# Side-chain swaps in a minibinder against Bacteroidia dihydrofolate reductase

A loop proline marks this site on dihydrofolate reductase from Bacteroidia, alongside a helix that presents both hydrophobic and charged side chains. A 77-residue minibinder covers the site mainly with its first and third helices, the loop after helix 1 and its C-terminal tail. All structures and binding effects described here are computed, and none is measured.

Target sequence: MHISIIVVIDKKGGIGFSGDQLAYISGDLKRFKQLTTGHPIVMGRKTYESLPNGALPNRRNIVLTRNPQLTCNGCEMARTIEDVLDKCRKEQELFVIGGGEVYDIFMPVATRIYFTHIHHKFDDVDTWFPEIKRDDWNSVMMEGPFTDPKTNLQFSYETVERK

Starting binder sequence: MKTEDAIFADLIEEFMPAYHARKAALKEAGKPLIFRFSRSEFQAYYDQFRARLERDGATSDLTLDDFIEDASIFLRQ

Modelled complex:
Amino acid sequence: MHISIIVVIDKKGGIGFSGDQLAYISGDLKRFKQLTTGHPIVMGRKTYESLPNGALPNRRNIVLTRNPQLTCNGCEMARTIEDVLDKCRKEQELFVIGGGEVYDIFMPVATRIYFTHIHHKFDDVDTWFPEIKRDDWNSVMMEGPFTDPKTNLQFSYETVERK
Amino acid sequence: MKTEDAIFADLIEEFMPAYHARKAALKEAGKPLIFRFSRSEFQAYYDQFRARLERDGATSDLTLDDFIEDASIFLRQ
């Protein structure tokens, strides 16, 4: 099974500010949907709570939390990374969709990262992607640069796989 | 004039103030940052999306359920 992180980052490794993504790019939305549909996704409590309609349809939703008071329609709750991996033992690919704490928890076991690189340094950032040692990873796909017609932000896709 | 993607993004930007206002109210009250939009709230935005597509001569295959999924992905952290 691949354990795949999917993330949008800026030039400084920033991923969010005040509970939001740093930018909203239509091309990235389509890519996220294409990659994750039909696969399990795992997220933290804050990410789940930010979803304006709850669990994302067309995929198995897993929420990693120790909070017994969290209730979830259309998702599965897990208390540990081991619980998540056991729930997914027969799956081909698990997508780690955030937030920052969950990226930290899964980084040691991740086998793949799907990056969307925004070619911009945002001024307001309070959430960061964990630093990776590029020597431990192979870049296996690069696409871009693209320009988002609404924001004029440049971005690229990169897939890396753990050596 | 405007594409489906541009019309969708414009509507999400108009949706964002309500999203942020609700988050700010929950934070000020010391409550969990949990909020859900109702299906009727999504329907109202979807109806505006369809109206703008017609206004601009654009087309879209998105159903209401597709629109809700895409908005949820767009607004995730």
């Amino acid at each position: 099974m691949h354990i795949s992180i999917i993330v949008v980052i800026d030039k400084k490794g920033g991923i969010g500010f005040s509970g939001d993504q740093l930018a909203y790019i239509s091309g990235d939305l389509k890519r996220f949907k294409q990659l994750t549909t039909g696969h399990p996704i795992v997220m933290g409590r804050k990410t789940y709570e930010s979803l304006p309609n709850g669990a994302l349809p067309n995929r198995r939703n897993i929420v990693l939390t120790r909070n017994p008071q969290l209730t979830c329609n259309g998702c599965e709750m897990a208390r540990t990374i081991e619980d998540v991996l056991d729930k997914c033992r027969k799956e081909q690919e698990l997508f780690v969709i955030g937030g920052g704490e969950v990226y930290d928890i899964f980084m040691p076991v991740a086998t793949r990262i799907y990056f969307t690189h925004i070619h911009h340094k945002f001024d307001d950032v309070d959430t960061w992607f964990p630093e990776i040692k590029r020597d431990d990873w192979n870049s296996v796909m690069m696409e871009g640069p693209f320009t988002d017609p609404k924001t004029n932000l440049q971005f690229s896709y990169e897939t890396v796989e753990r050596k | 004039m405007k594409t489906e993607d541009a019309i969708f993004a414009d509507l999400i930007e108009e949706f964002m103030p309500a999203y942020h206002a609700r988050k700010a109210a929950l934070k000020e009250a010391g409550k969990p940052l949990i909020f859900r939009f109702s299906r009727s709230e999504f329907q109202a935005y979807y109806d505006q999306f369809r109206a703008r597509l017609e206004r601009d001569g654009a087309t879209s295959d998105l159903t209401l359920d597709d629109f809700i999924e895409d908005a949820s992905i767009f607004l995730r952290q």

Each variant makes one swap in the current lead, the best design up to that point, and is compared with it. The starting design is the lead until a variant outranks it.

## The tail and helix 3

R76E reverses the charge of a binder tail residue that forms a salt bridge with target D28, rests against target F32 and hydrogen-bonds through its backbone to target Q21. In our computational screen, the swap is predicted to weaken binding greatly. E76 touches only target L51, while binder Q77 loses its contacts with target G19 and T47, and binder H20 its hydrogen bond to target D20. Repulsion from target D28 probably displaces the tail.

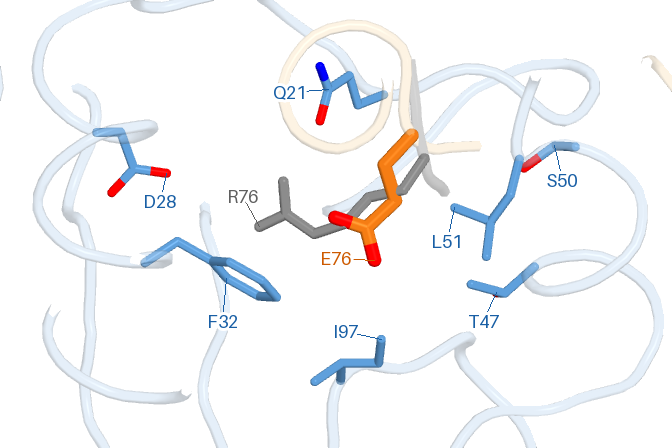
R76E is shown with the old side chain in gray, the new one in orange, and target residues, including Q21, D28, F32 and L51, in blue. Each close-up shows one of several predicted models, with close polar atoms joined by dashes; the text goes by what most predictions agree on, which may be fewer bonds.

E69Y replaces a helix 3 glutamate that lies against target K33 and P57, hydrogen-bonds to target N58 and pairs with target R59. As a result of the swap, predicted affinity decreases sharply. No reliable bound arrangement emerges, so new contacts cannot be assigned. A bulky, neutral ring is presumably a poor substitute for a carboxylate in this basic patch.

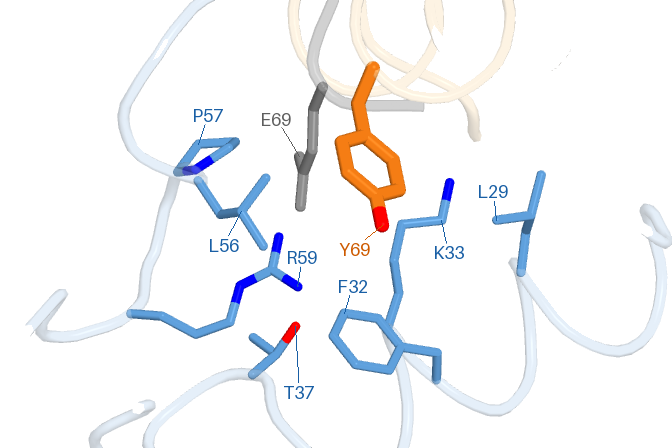
E69Y is shown with nearby target residues, including K33, P57 and R59.

I68N puts a polar amide in place of the neighboring isoleucine, which leans on target N53. When introduced into this binder, it has no clear effect on modelled binding. N68 only grazes target N53, suggesting that close packing here contributes little.

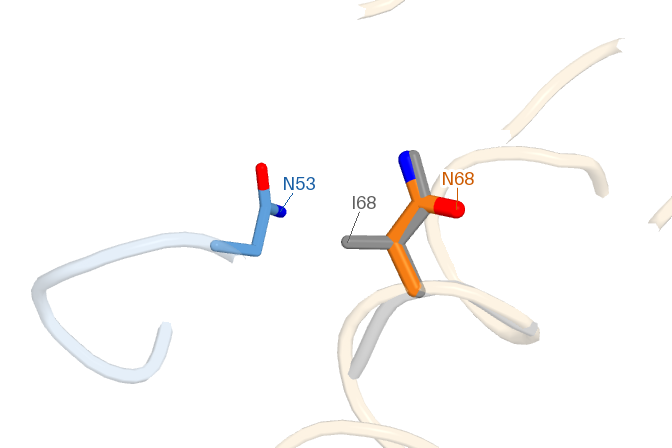
I68N is shown beside target N53.

## Helix 1 and the following loop

E13Y removes a helix 1 carboxylate that lies along target K150 and forms a salt bridge with it. With this swap, the binder likely ranks alongside the current lead in predicted binding. Y13 still contacts the lysine, although the salt bridge is gone, as is the backbone hydrogen bond from binder F74 to target Q21. Packing by the ring may offset the lost charge pair.

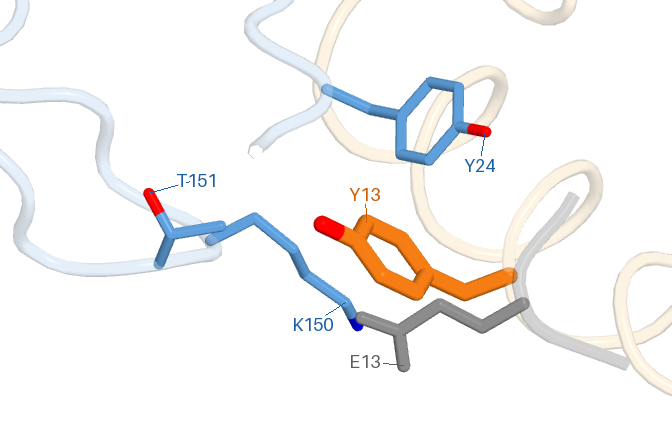
E13Y is shown with target Y24, K150 and T151.

F35Y adds a hydroxyl to a binder loop residue that only brushes target E49 through P52. Given this swap, the variant is expected to roughly equal the current lead in binding the target. Y35 makes a backbone-to-backbone hydrogen bond with target E49, while binder K23 loses its bond to the backbone of target G19. The changes may cancel.

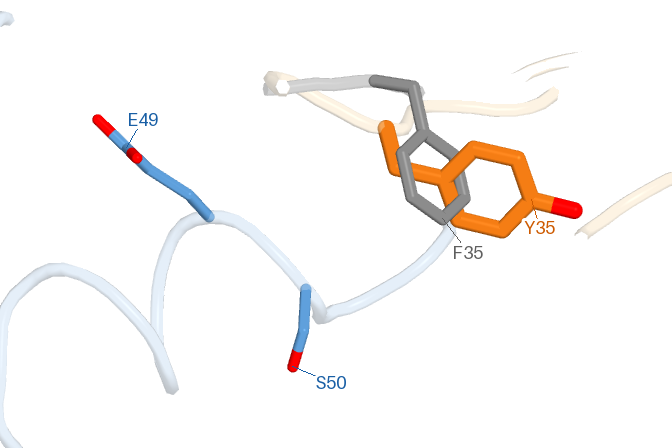
F35Y is shown next to target E49 and S50.

## Along helix 3

D70L replaces an aspartate that touches target L29 and pairs with K33 on the same target helix. In our computational screen, it is predicted to leave binding essentially unchanged. L70 lies against target L29, K30 and K33. Among other shifts, binder E4 gains a salt bridge to target K30 and binder E69 loses its hydrogen bond to target N58. The added contacts plausibly compensate for those given up.

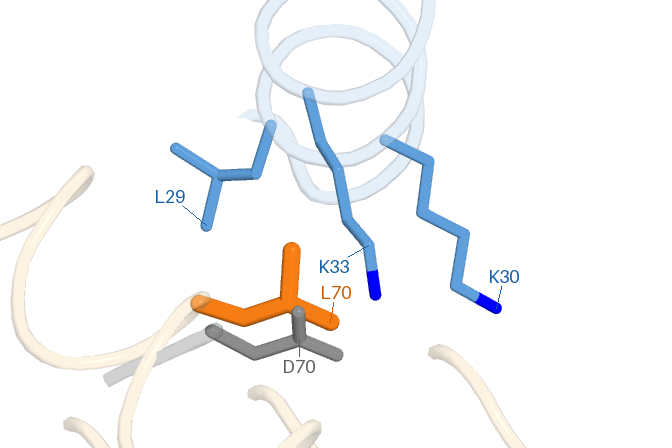
D70L is shown against target L29, K30 and K33.

I68V trims a carbon from the isoleucine resting on target N53. As a result, computed affinity holds. Valine still reaches that asparagine. Together with I68N, this suggests that binder position 68 tolerates modest changes in size and polarity.

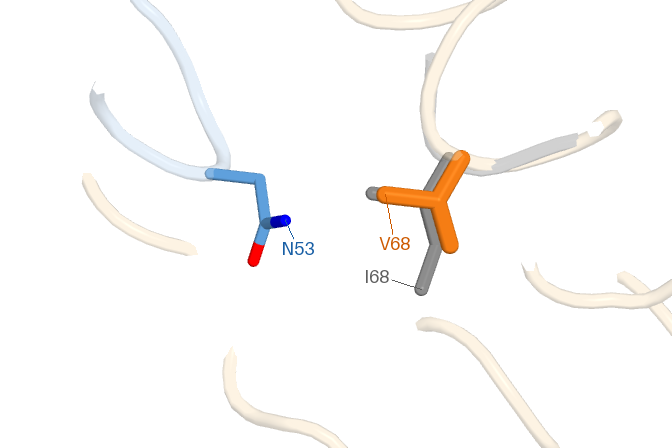
I68V is shown beside target N53.

## Charged residues of helix 1

K23M removes an amine that forms a salt bridge with target D20 and hydrogen-bonds to the backbone of target S18 and G19. When introduced into this binder, the swap is predicted to impair binding. M23 makes no lasting contact with the target. Methionine has similar reach but no charge or hydrogen-bond donor, which are probably what this target loop responds to.

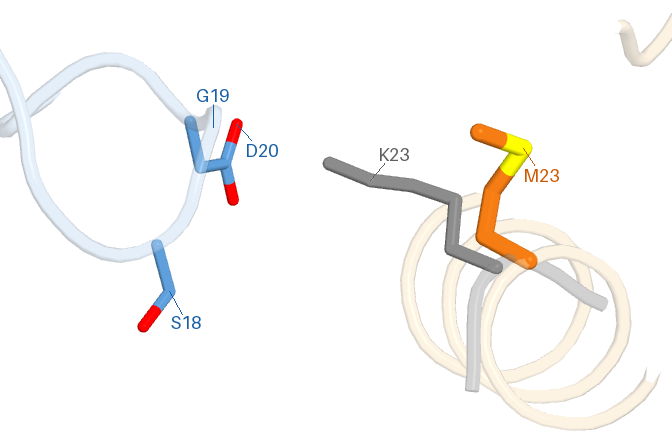
K23M is shown with target S18, G19 and D20.

D10S replaces an aspartate that pairs with target K150. With this swap, the binder likely ranks below the current lead in computed binding. S10 scarcely reaches the lysine, and a new contact between binder M1 and target P149 does not make up the difference. The lost charge pair is the likely cause, although E13Y gives up a bridge to the same lysine without a clear cost.

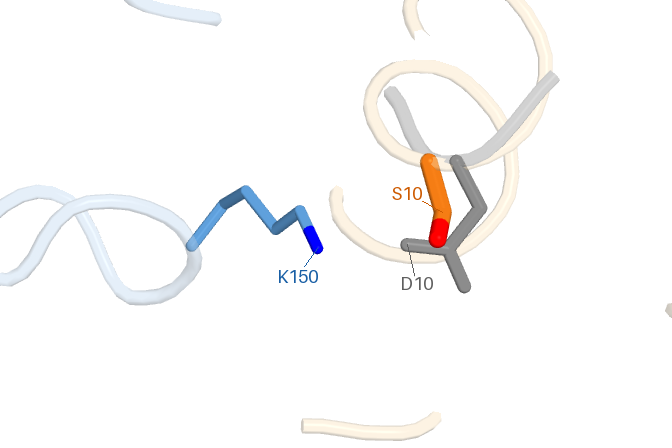
D10S is shown beside target K150.

## Around the target's proline loop

A71F places a large ring at a helix 3 position where alanine makes only glancing contact with target P52. Given this swap, the variant is expected to bind about as well as the current lead. F71 finds no stable partner on the target, so its extra bulk probably points away from the interface.

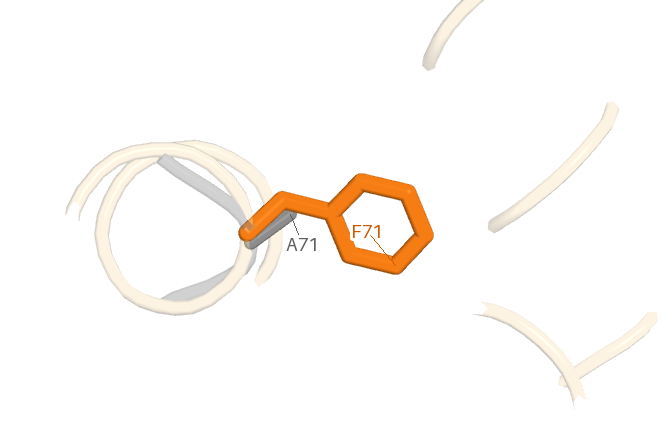
A71F is shown with no target residue close enough to be drawn.

F35I puts a smaller, branched side chain in place of the loop phenylalanine that skims target E49 through P52. In our computational screen, it is predicted to strengthen binding greatly, and the variant becomes the current lead. I35 forms a backbone-to-backbone hydrogen bond with target E49. Binder F15 and Y19 now meet target P52, while binder L75 leaves it and binder H20 loses its hydrogen bond to target D20.

F35Y makes the same backbone bond without benefit, so that bond alone cannot explain the gain. Replacing the ring with a β-branched residue may let the loop and helix 1 settle more closely around the proline.

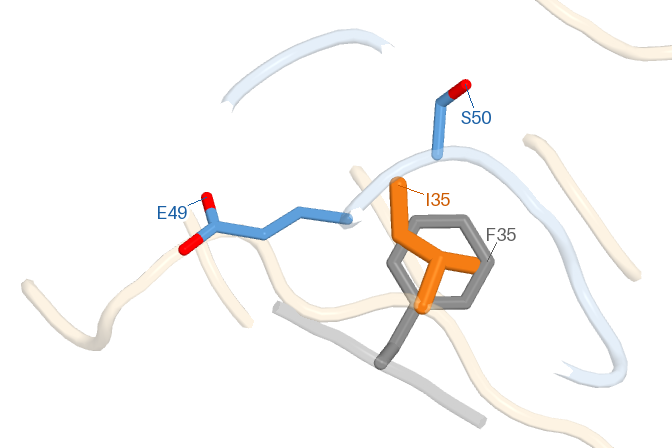
F35I is shown next to target E49 and S50.

E69R, made with I35 in place, reverses the charge of the glutamate that contacts target K33 and P57 and pairs with target R59. As a result, predicted affinity decreases steeply. The variant cannot be placed on the target with confidence. Repulsion may contribute, but neutral tyrosine is also very costly, so the missing carboxylate is the simplest shared explanation.

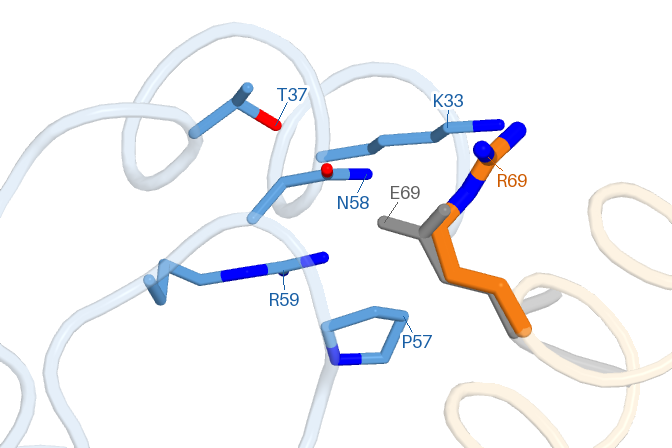
E69R is shown laid onto the earlier design's pose, with target K33, T37, P57, N58 and R59.

F37N changes a binder loop residue whose backbone hydrogen-bonds to that of target P52. When introduced into the lead, it severely impairs modelled binding. The bound geometry becomes uncertain, leaving no contacts to interpret. Asparagine could in principle make the same backbone bond, so the phenyl ring may serve to hold the loop in shape.

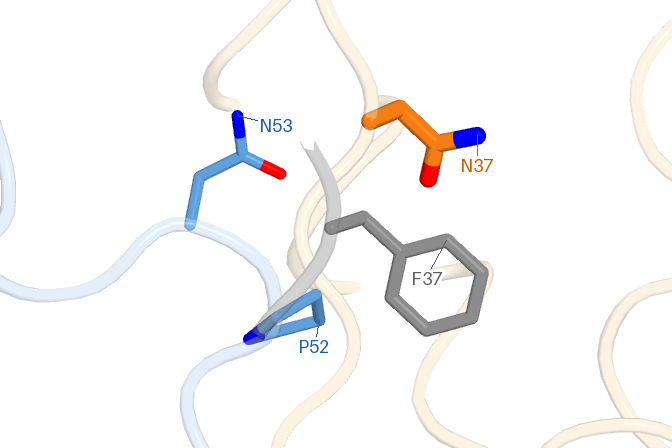
F37N is shown with target P52 and N53.

Y19Q replaces a helix 1 tyrosine that hydrogen-bonds to the backbone of target S50 and lies against target P52. With this swap, the binder likely ranks far below the current lead in predicted binding. Binder Q19 hardly reaches target S50, binder F15 leaves the proline, and binder K23 loses its bond to target S18. Tyrosine probably supplies both a flat surface for the proline and a rigidly placed donor, a combination glutamine cannot offer.

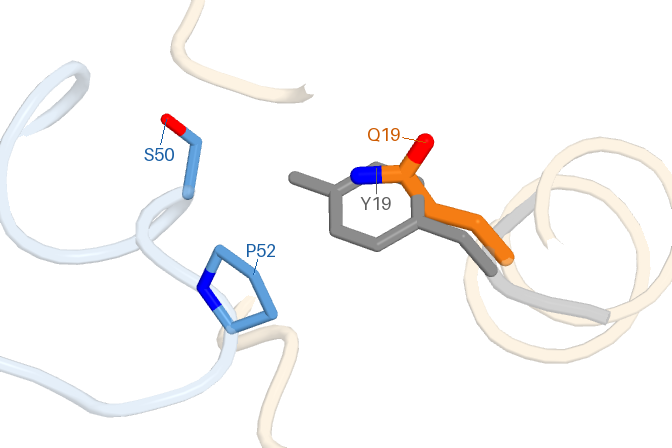
Y19Q is shown with target S50 and P52.

## The end of helix 3 and the start of helix 1

L75A shortens a helix 3 leucine that, in the current lead, rests on target Y24. Given this swap, the variant is expected to surpass the lead in binding the target, and it is carried forward. A75 contacts target P52 instead, with no other contact changes. A methyl group may fit beside the proline more easily than leucine does.

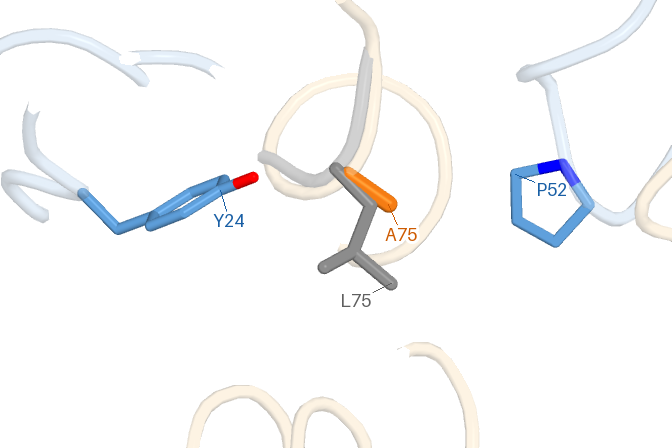
L75A is shown with target Y24 and P52.

D70L is now made alongside I35 and A75, where the aspartate still touches target L29 and pairs with target K33. In our computational screen, it is again predicted to leave binding about the same. L70 keeps only the contact with target L29. Binder E4 gains a salt bridge to target K30, while binder D10 loses its bridge to target K150. As before, gains and losses appear to balance.

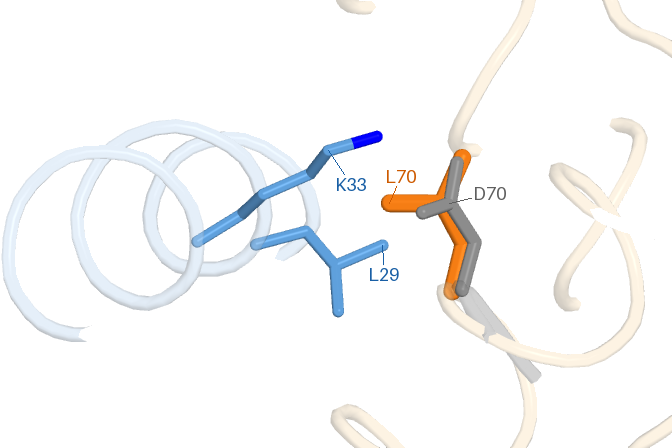
D70L is shown against target L29 and K33.

S72I enlarges a small helix 3 residue that sits against target P52. As a result, computed affinity decreases greatly. I72 touches target L51, P52, N53 and L56, but binder E69 loses a salt bridge with target K33 and binder F74 loses contact with target I25. The larger side chain probably wedges helix 3 away from its other partners.

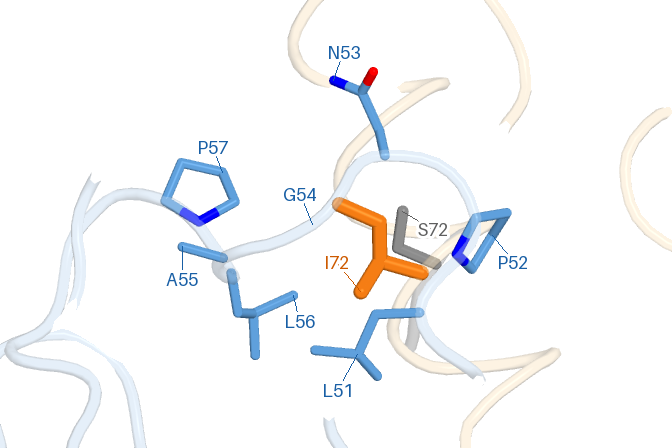
S72I is shown beside the target loop from L51 to P57.

F8L changes a helix 1 phenylalanine that has no persistent target contact in the current lead. When introduced into this binder, it has no appreciable effect on predicted binding. L8 also stays clear of the target, which likely explains the tolerance, although binder E69 loses its salt bridge to target K33.

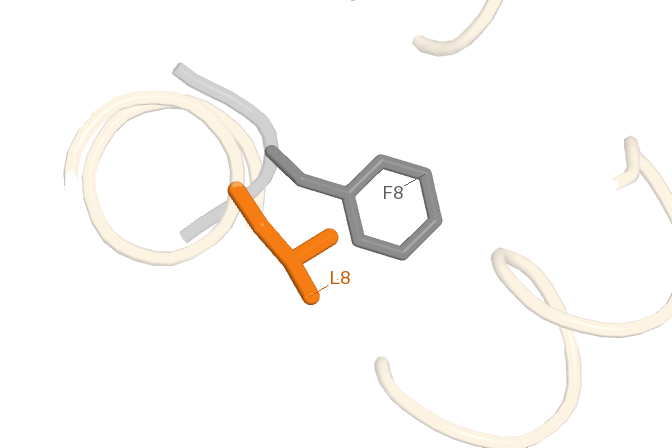
F8L is shown with no target residue near enough to be drawn.

## The interface as a whole

The best design of the series is F35I/L75A. It is predicted to bind far better than the starting design, and its interface is modelled with confidence.

Final binder sequence: MKTEDAIFADLIEEFMPAYHARKAALKEAGKPLIIRFSRSEFQAYYDQFRARLERDGATSDLTLDDFIEDASIFARQ

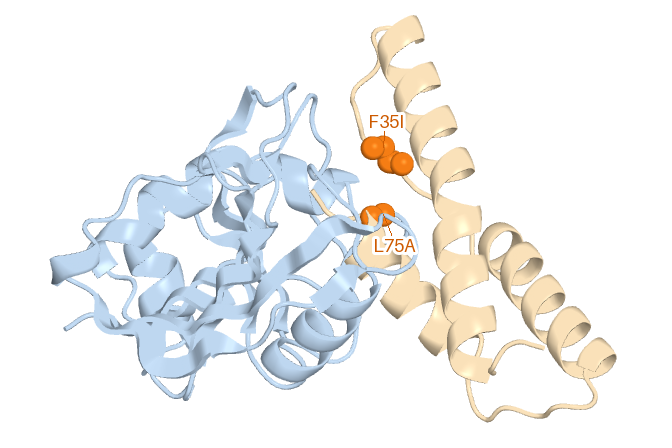
The whole final complex is shown with the target in pale blue, the binder in pale orange and the F35I/L75A side chains as orange spheres.

The predictions favor a close but uncrowded fit around target P52. On the binder, this means tyrosine at 19, phenylalanine at 37, isoleucine rather than an aromatic residue at 35, and small side chains at 72 and 75. Binder I73 and F74 cover the hydrophobic surface around target L29, although no variant tests them.

They also favor complementary charges across the site: binder E69 for target R59, binder R76 for target D28, binder K23 for target D20 and binder D10 for target K150. Binder positions 8, 13, 68, 70 and 71 accept the swaps tried without a clear gain or loss. The changes to avoid, according to the predictions, are reversing the charge at 69 or 76, removing it at 10, 23 or 69, exchanging the ring at 19 or 37 for an amide, and adding bulk at 72.